Binder substitutions at the surface of a bacterial DUF4326 domain-containing protein

The binder covers a surface of the target, a bacterial DUF4326 domain-containing protein, where a loop bearing prolines and tryptophans meets a helical patch and the edge of a strand. Nothing here has been measured: all structures and effects on binding are computed.

Target sequence: MPERIQQRRTAGWRKPENTVSVARPGPWGNPWRVGQSALIEWPYAAPTGTPVQVREVPVTAVLAVELYRIAIGPAADEVRAELAGKNLMCFCPLDQPCHADVLLEIANG

Starting binder, 83 residues: MIIEVDGKRFEFDLDKFQVTGPKAVVKAHGTSGYYIFELEDDDNTYTFMIHDTRDKNGELSYKAFLVITDKNGKQRTKFLNIQ

Modelled complex:
């Protein structure tokens, strides 16, 4: 069963077999950075297509993952083709939300 | 394909994974149908997430998500539909 792995920068750490990094830079990276503010236009969220509001919000781990889910959704076939059956690694602590969880879900669901 | 943002013009050749724009360091990654480009100028990093789609007649269109990150890490997110 493919799993999320915490990528490390420490000396001696090595990438496990059958494992792909989904950290930035790369096609699977999450461009939203936790701990920063983001100015977000919410017309995407409005059912009628009318902009809800432009808001400046802090980017939490949860929000970064939610934005990633929206952005990567159209690429679901590509995610399956490239990532199915592979462990995915990123620097995020395993006890925090990470876009790698979204990719595992899409690739293997 | 051309995207204009903040008076800057970014011209993409997706088949070659290439982009031309204001004097920026270009990085491009992707698979067929999904493209990510990261470019920089003196002030910002631009991350384009571009998806191609085809209509019922086989005509290409594109959806793109643009994240602009300033030097302090503050981000602007834009959702784009492109011909």
């Amino acid at each position: 069963m493919p799993e999320r792995i915490q990528q490390r920068r420490t000396a001696g750490w090595r990438k496990p077999e059958n494992t792909v990094s989904v950290a930035r830079p790369g096609p699977w990276g999450n461009p939203w950075r936790v701990g920063q503010s983001a100015l977000i236009e919410w017309p995407y969220a409005a059912p009628t297509g009318t902009p809800v509001q432009v808001r400046e919000v802090p980017v939490t781990a949860v929000l970064a993952v939610e934005l990633y889910r929206i952005a990567i959704g159209p690429a679901a076939d590509e995610v399956r083709a490239e990532l199915a059956g592979k462990n995915l690694m990123c620097f995020c602590p395993l006890d925090q939300p990470c876009h790698a969880d979204v990719l595992l879900e899409i690739a293997n669901g | 394909m051309i995207i204009e943002v903040d008076g800057k013009r970014f011209e993409f050749d997706l088949d070659k994974f290439q982009v031309t724009g204001p004097k920026a360091v270009v990085k491009a990654h992707g698979t067929s149908g999904y493209y990510i480009f990261e470019l920089e100028d003196d002030d910002n990093t631009y991350t384009f997430m571009i998806h191609d789609t085809r209509d019922k007649n086989g005509e290409l269109s594109y959806k793109a998500f643009l994240v602009i990150t300033d030097k302090n890490g503050k981000q602007r997110t834009k959702f784009l539909n492109i011909q």

Binder Y34 bridges the target loop around P27 and the helical patch around I72, while binder Q75 and T77 pair with the target backbone at S37 and L39. Every substitution is in the binder. Each mutant is made from and compared with the reference, the best design so far, initially the starting binder.

Adding H29I, T31R and Y34V to the binder should make binding much weaker. In the reference, H29 rests on target G26 and P27, and T31 on target E82. Y34 hydrogen-bonds to the target's P27 backbone and contacts its W28, I72, A75 and E78. Valine lacks that reach and hydroxyl, but the mutant cannot be placed reliably, and no single change can be blamed.

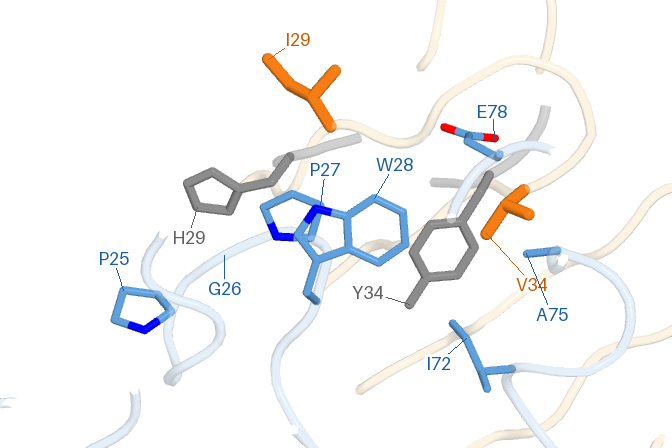
Y34V and H29I near target P27, W28 and I72, with old side chains gray, new ones orange and target residues blue. In every panel, a dashed line is a polar contact in that particular model; the text counts only contacts that most of the models share.

Incorporating M49R, H51F and F65G is predicted to reduce affinity sharply. All three original residues meet target A71, H51 through a hydrogen bond to its backbone. The new binding mode is uncertain, but adding charge, removing a donor and deleting a ring plausibly all disfavor this largely nonpolar patch.

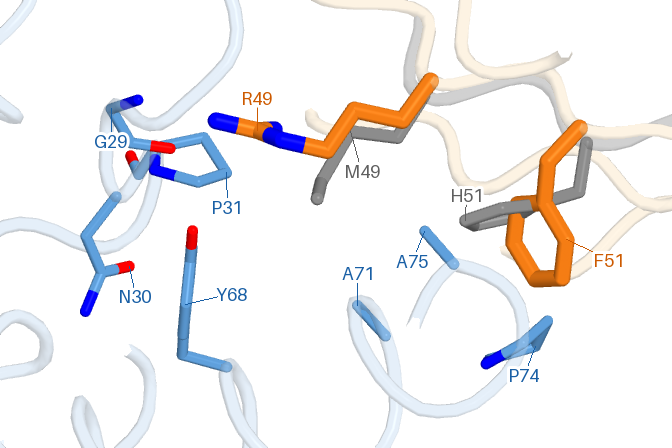
M49R and H51F, overlaid on the earlier design's pose, near target P31, A71 and P74.

With Y34M alone, the modelled interaction is undermined, and no dependable bound arrangement emerges. Methionine is hydrophobic but has neither ring nor hydroxyl, which suggests that nonpolar character alone is insufficient beside target P27 and W28.

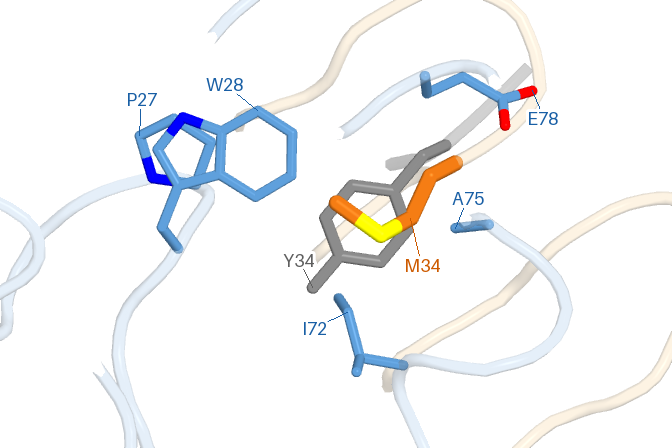
Y34M among target P27, W28, I72, A75 and E78.

Introducing Y34E, K74E and F79M should weaken binding greatly. The mutant's placement is unresolved. Y34E would bring a carboxylate near target W28 and E78, and K74E would turn a salt bridge with target E56 into likely repulsion. Binder F79 has little contact to lose.

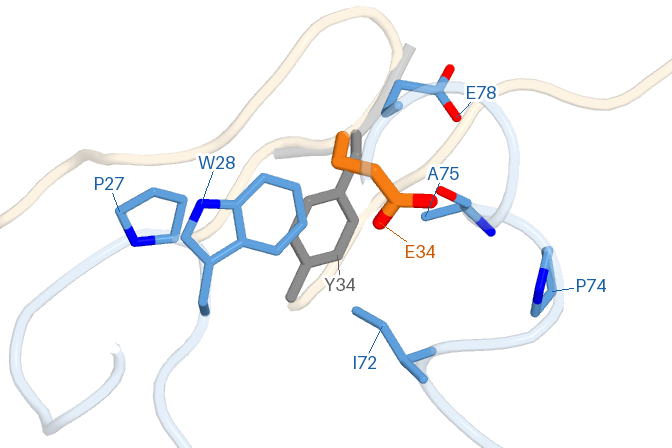
Y34E, superposed on the earlier design's pose, near target W28, I72 and E78.

Incorporating K27E, T31V and F65H is expected to boost affinity substantially. H65 retains the contacts of phenylalanine with target I70 and A71, and also packs against and hydrogen-bonds to target Y44. Nearby, binder T77 and F79 gain contacts with target Y44 and A45, respectively. E27 reaches target G26, and V31 adds target E78. Engaging the Y44 loop is a plausible cause, though not an isolated one. This mutant becomes the reference.

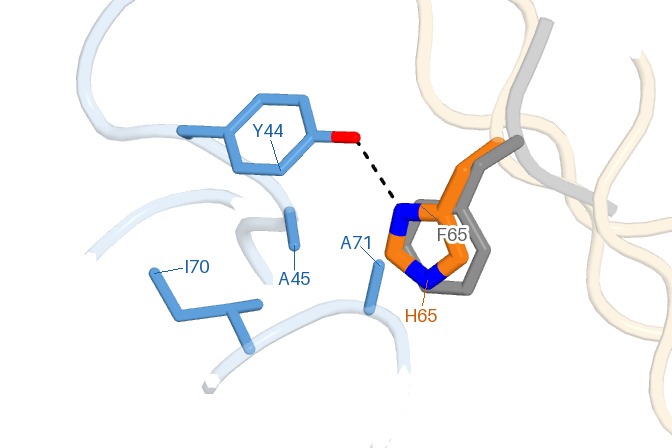
F65H beside target Y44, A45, I70 and A71.

Due to E27N, H65N and N72D, the predicted interaction is severely undermined. N65 hydrogen-bonds to the target's A71 backbone but leaves its Y44, and the contacts just gained by binder T77 and F79 disappear. N27 loses target G26, while position 72 stays peripheral. A new salt bridge from binder K78 to target E41 apparently fails to compensate.

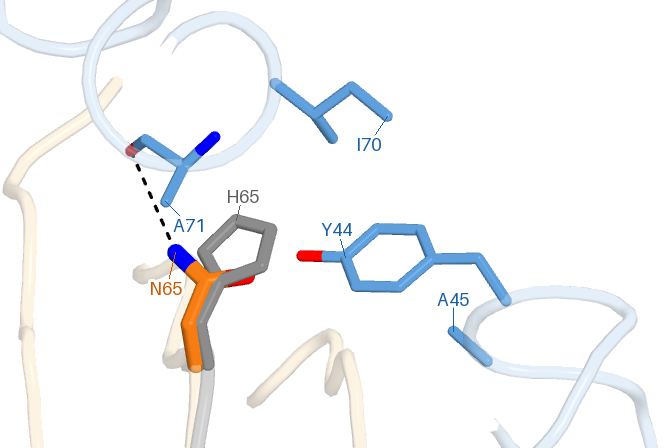
H65N beside target Y44, A45, I70 and A71.

Adding E27I, S32K and Y34K should make binding far weaker. Reference E27 touches target G26, and S32 only grazes target E78. The mutant has no trustworthy pose, but losing the tyrosine is a likely contributor, given the result for Y34M.

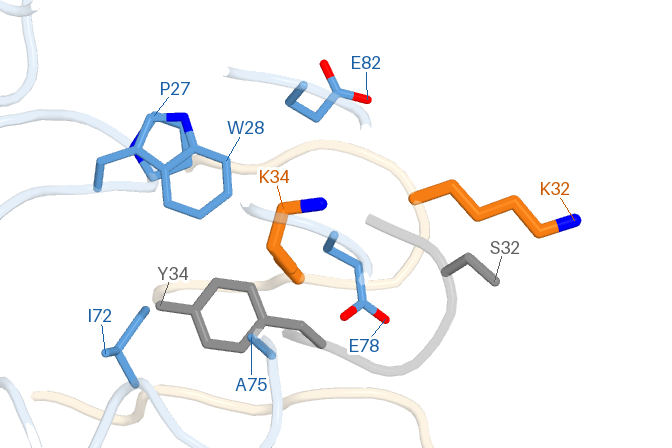
Y34K and S32K near target W28, I72, E78 and E82.

Incorporating T53E is predicted to raise affinity. Neither residue at this binder loop position contacts the target consistently, so the contacts do not explain the gain. The substitution is carried forward.

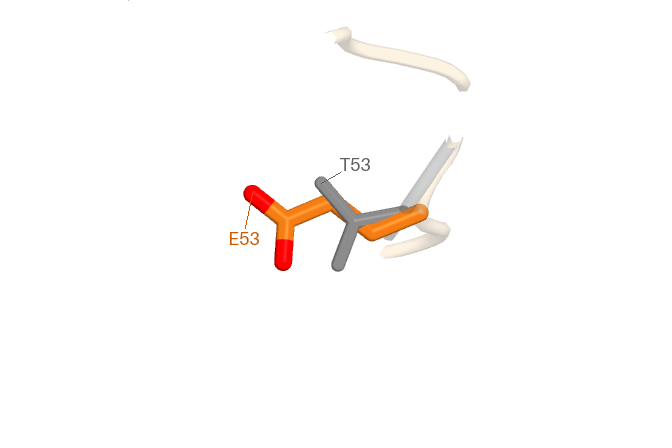
T53E, with no target residue near enough to be drawn.

With S32G, I36V and N81E, the computed interaction is reinforced. Whereas N81 only brushes target T48, the longer glutamate hydrogen-bonds to both its backbone and its side chain. V36 stays on target P27, and position 32 remains marginal. Binder E27 and H29 gain hydrogen bonds to the target's G26 backbone, and binder V31 reaches target P27, perhaps because smaller neighbors allow a closer fit. All three substitutions enter the reference.

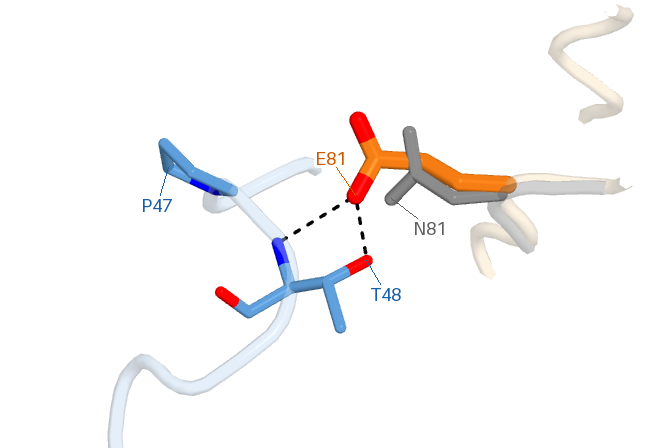
N81E next to target P47 and T48.

Adding G33N, E59D and L60P should make binding weaker. Position 33 keeps its backbone hydrogen bond to target E78, and positions 59 and 60 have no lasting target contact. Binder H51 trades its bond to the target's A71 backbone for bonds to target P74 and E78, while binder E81 loses its bond to the target's T48 backbone. Proline may distort the binder loop, though this is conjecture.

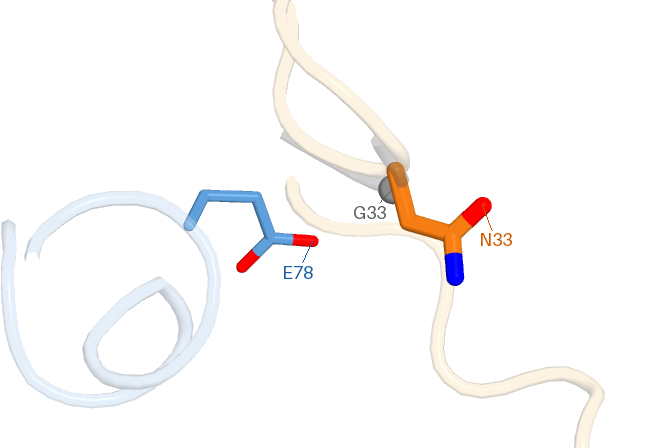
G33N next to target E78.

Incorporating V31T, H51S and E81R is expected to lower affinity. T31 gains a hydrogen bond to target E82 but leaves target P27. The short S51 loses the bond to the target's A71 backbone, R81 bonds only to the side chain of target T48, and binder H29 loses its bond to target G26. These lost bonds to the target backbone may account for the decline.

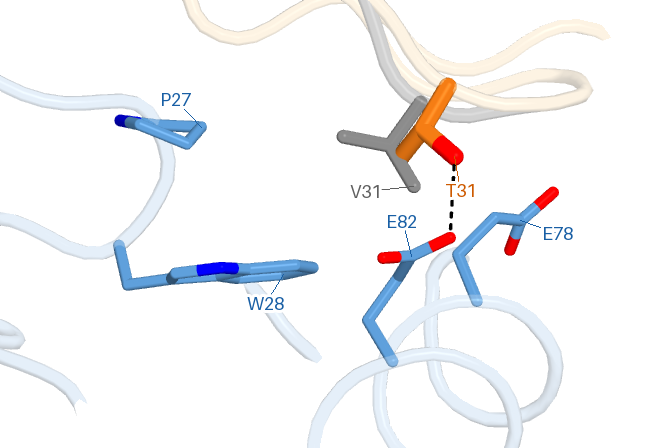
V31T among target P27, W28, E78 and E82.

Due to K23A, G33N and K63L, the modelled interaction is strengthened. Unlike the lysine, L63 lies against target P74, and binder H51 gains packing with target I72 and A75. Position 23 stays off the interface, and N33 preserves the backbone bond to target E78. Leucine on the nonpolar proline ring is the most evident explanation, although it is not tested alone. This mutant becomes the reference.

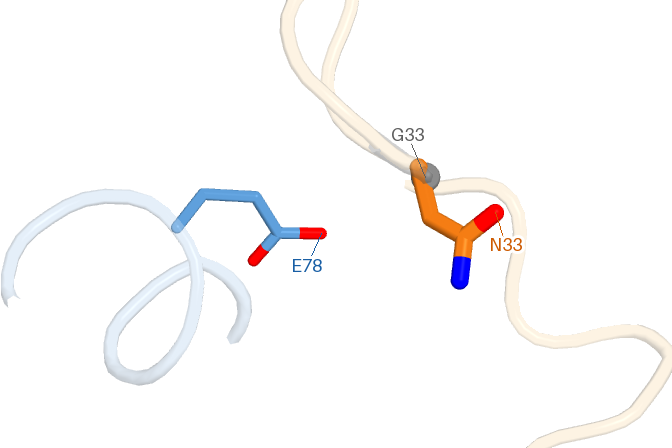
G33N shown with target E78.

Introducing Q75E, K78A and F79L should weaken binding markedly. E75 keeps the strand pairing but loses the hydrogen bond to the target's P31 backbone, probably because glutamate lacks the amide donor of glutamine. L79 holds target Y44 but not A45, and position 78 makes only glancing contact in either form.

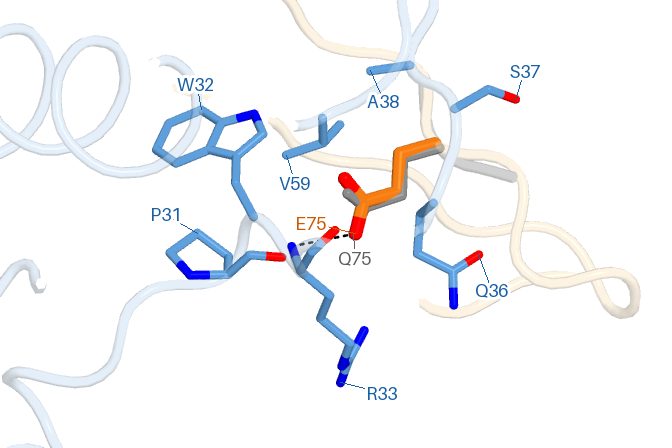
Q75E near target P31, W32, R33, S37 and A38.

Incorporating V36Y, T77Y and E81Q is predicted to cut affinity steeply. Y77 reaches target I40 and L67 but forfeits the hydrogen bond to target W32, and Q81 loses the bonds to target T48. Y36 spreads onto target G26, while binder E27, H29 and V31 lose contacts with that loop. The bulky rings may displace better-fitting neighbors.

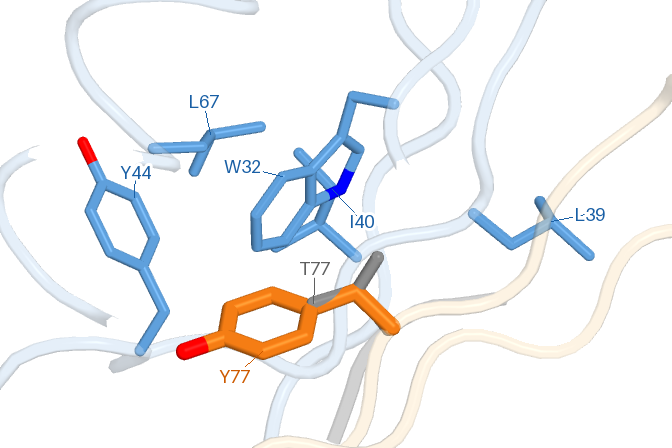
T77Y among target W32, L39, I40, Y44 and L67.

With L63P, N72G and F79W, the computed interaction is badly undermined. W79 extends to target A46, but P63 leaves target P74, which binder Y62 now touches. Position 72 remains peripheral. Binder Y34 and E81 lose their bonds to the target backbone, suggesting that the disturbance spreads, possibly because proline fits poorly in a strand.

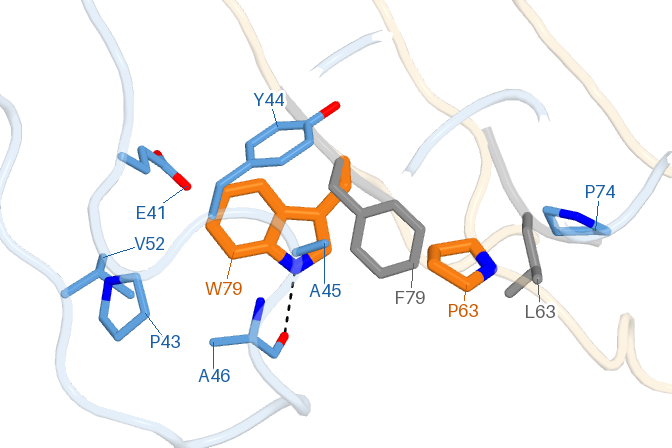
F79W and L63P with target Y44, A45, A46 and P74.

Adding E27Q should leave binding about the same. Both side chains lie against target P25, and the hydrogen bond to the target's G26 backbone persists, so the negative charge appears dispensable. The reference retains E27.

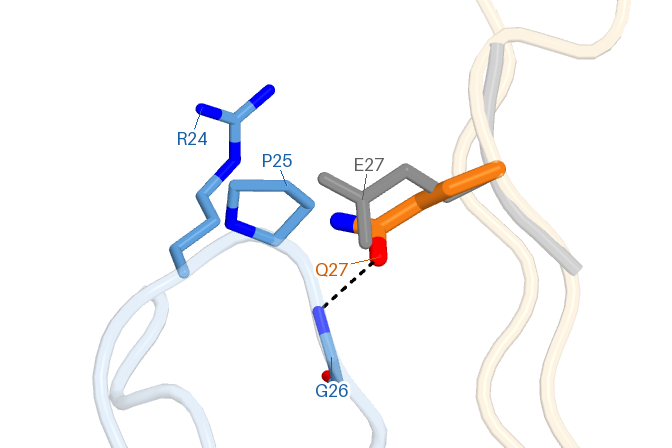
E27Q beside target R24, P25 and G26.

The best design overall carries K23A, K27E, T31V, S32G, G33N, I36V, T53E, K63L, F65H and N81E. It is predicted to bind far better than the starting binder, and its interface is modelled with confidence.

Final sequence: MIIEVDGKRFEFDLDKFQVTGPAAVVEAHGVGNYYVFELEDDDNTYTFMIHDERDKNGELSYLAHLVITDKNGKQRTKFLEIQ

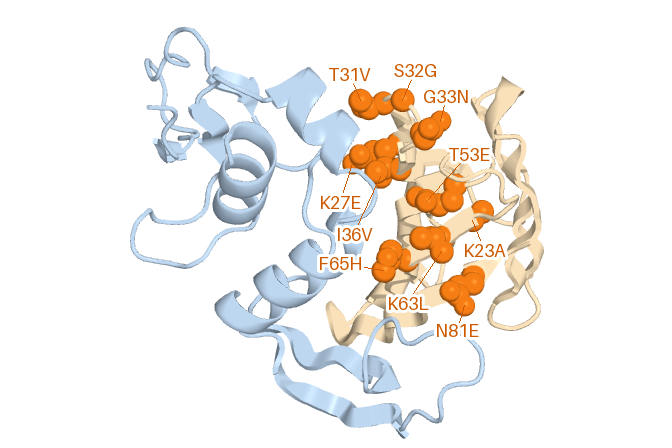
The whole final complex, with the target pale blue, the binder pale orange and side chains that differ from the start as orange spheres.

The predictions favor a binder that combines nonpolar packing with hydrogen bonds to the target's exposed backbone. Tyrosine at binder position 34 has the most direct support, since every mutant replacing it fares worse, including a single substitution. Evidence elsewhere comes mostly from combined changes. It favors binder M49, H51 and L63 over target A71 and P74, histidine at 65 toward target Y44, and compact valines at 31 and 36 against target P27. Glutamate and glutamine serve about equally at 27, and glutamate helps at 53 for reasons that remain unclear.

Along the binder's paired strand, the predictions favor lysine at 74 facing target E56, an amide at 75, a small hydroxyl side chain at 77 for target W32, phenylalanine at 79 and a carboxylate at 81 for target T48. They argue against charge at binder positions 34 and 49, large rings at 36 and 77, proline at 63, and extra contact gained at the cost of existing hydrogen bonds.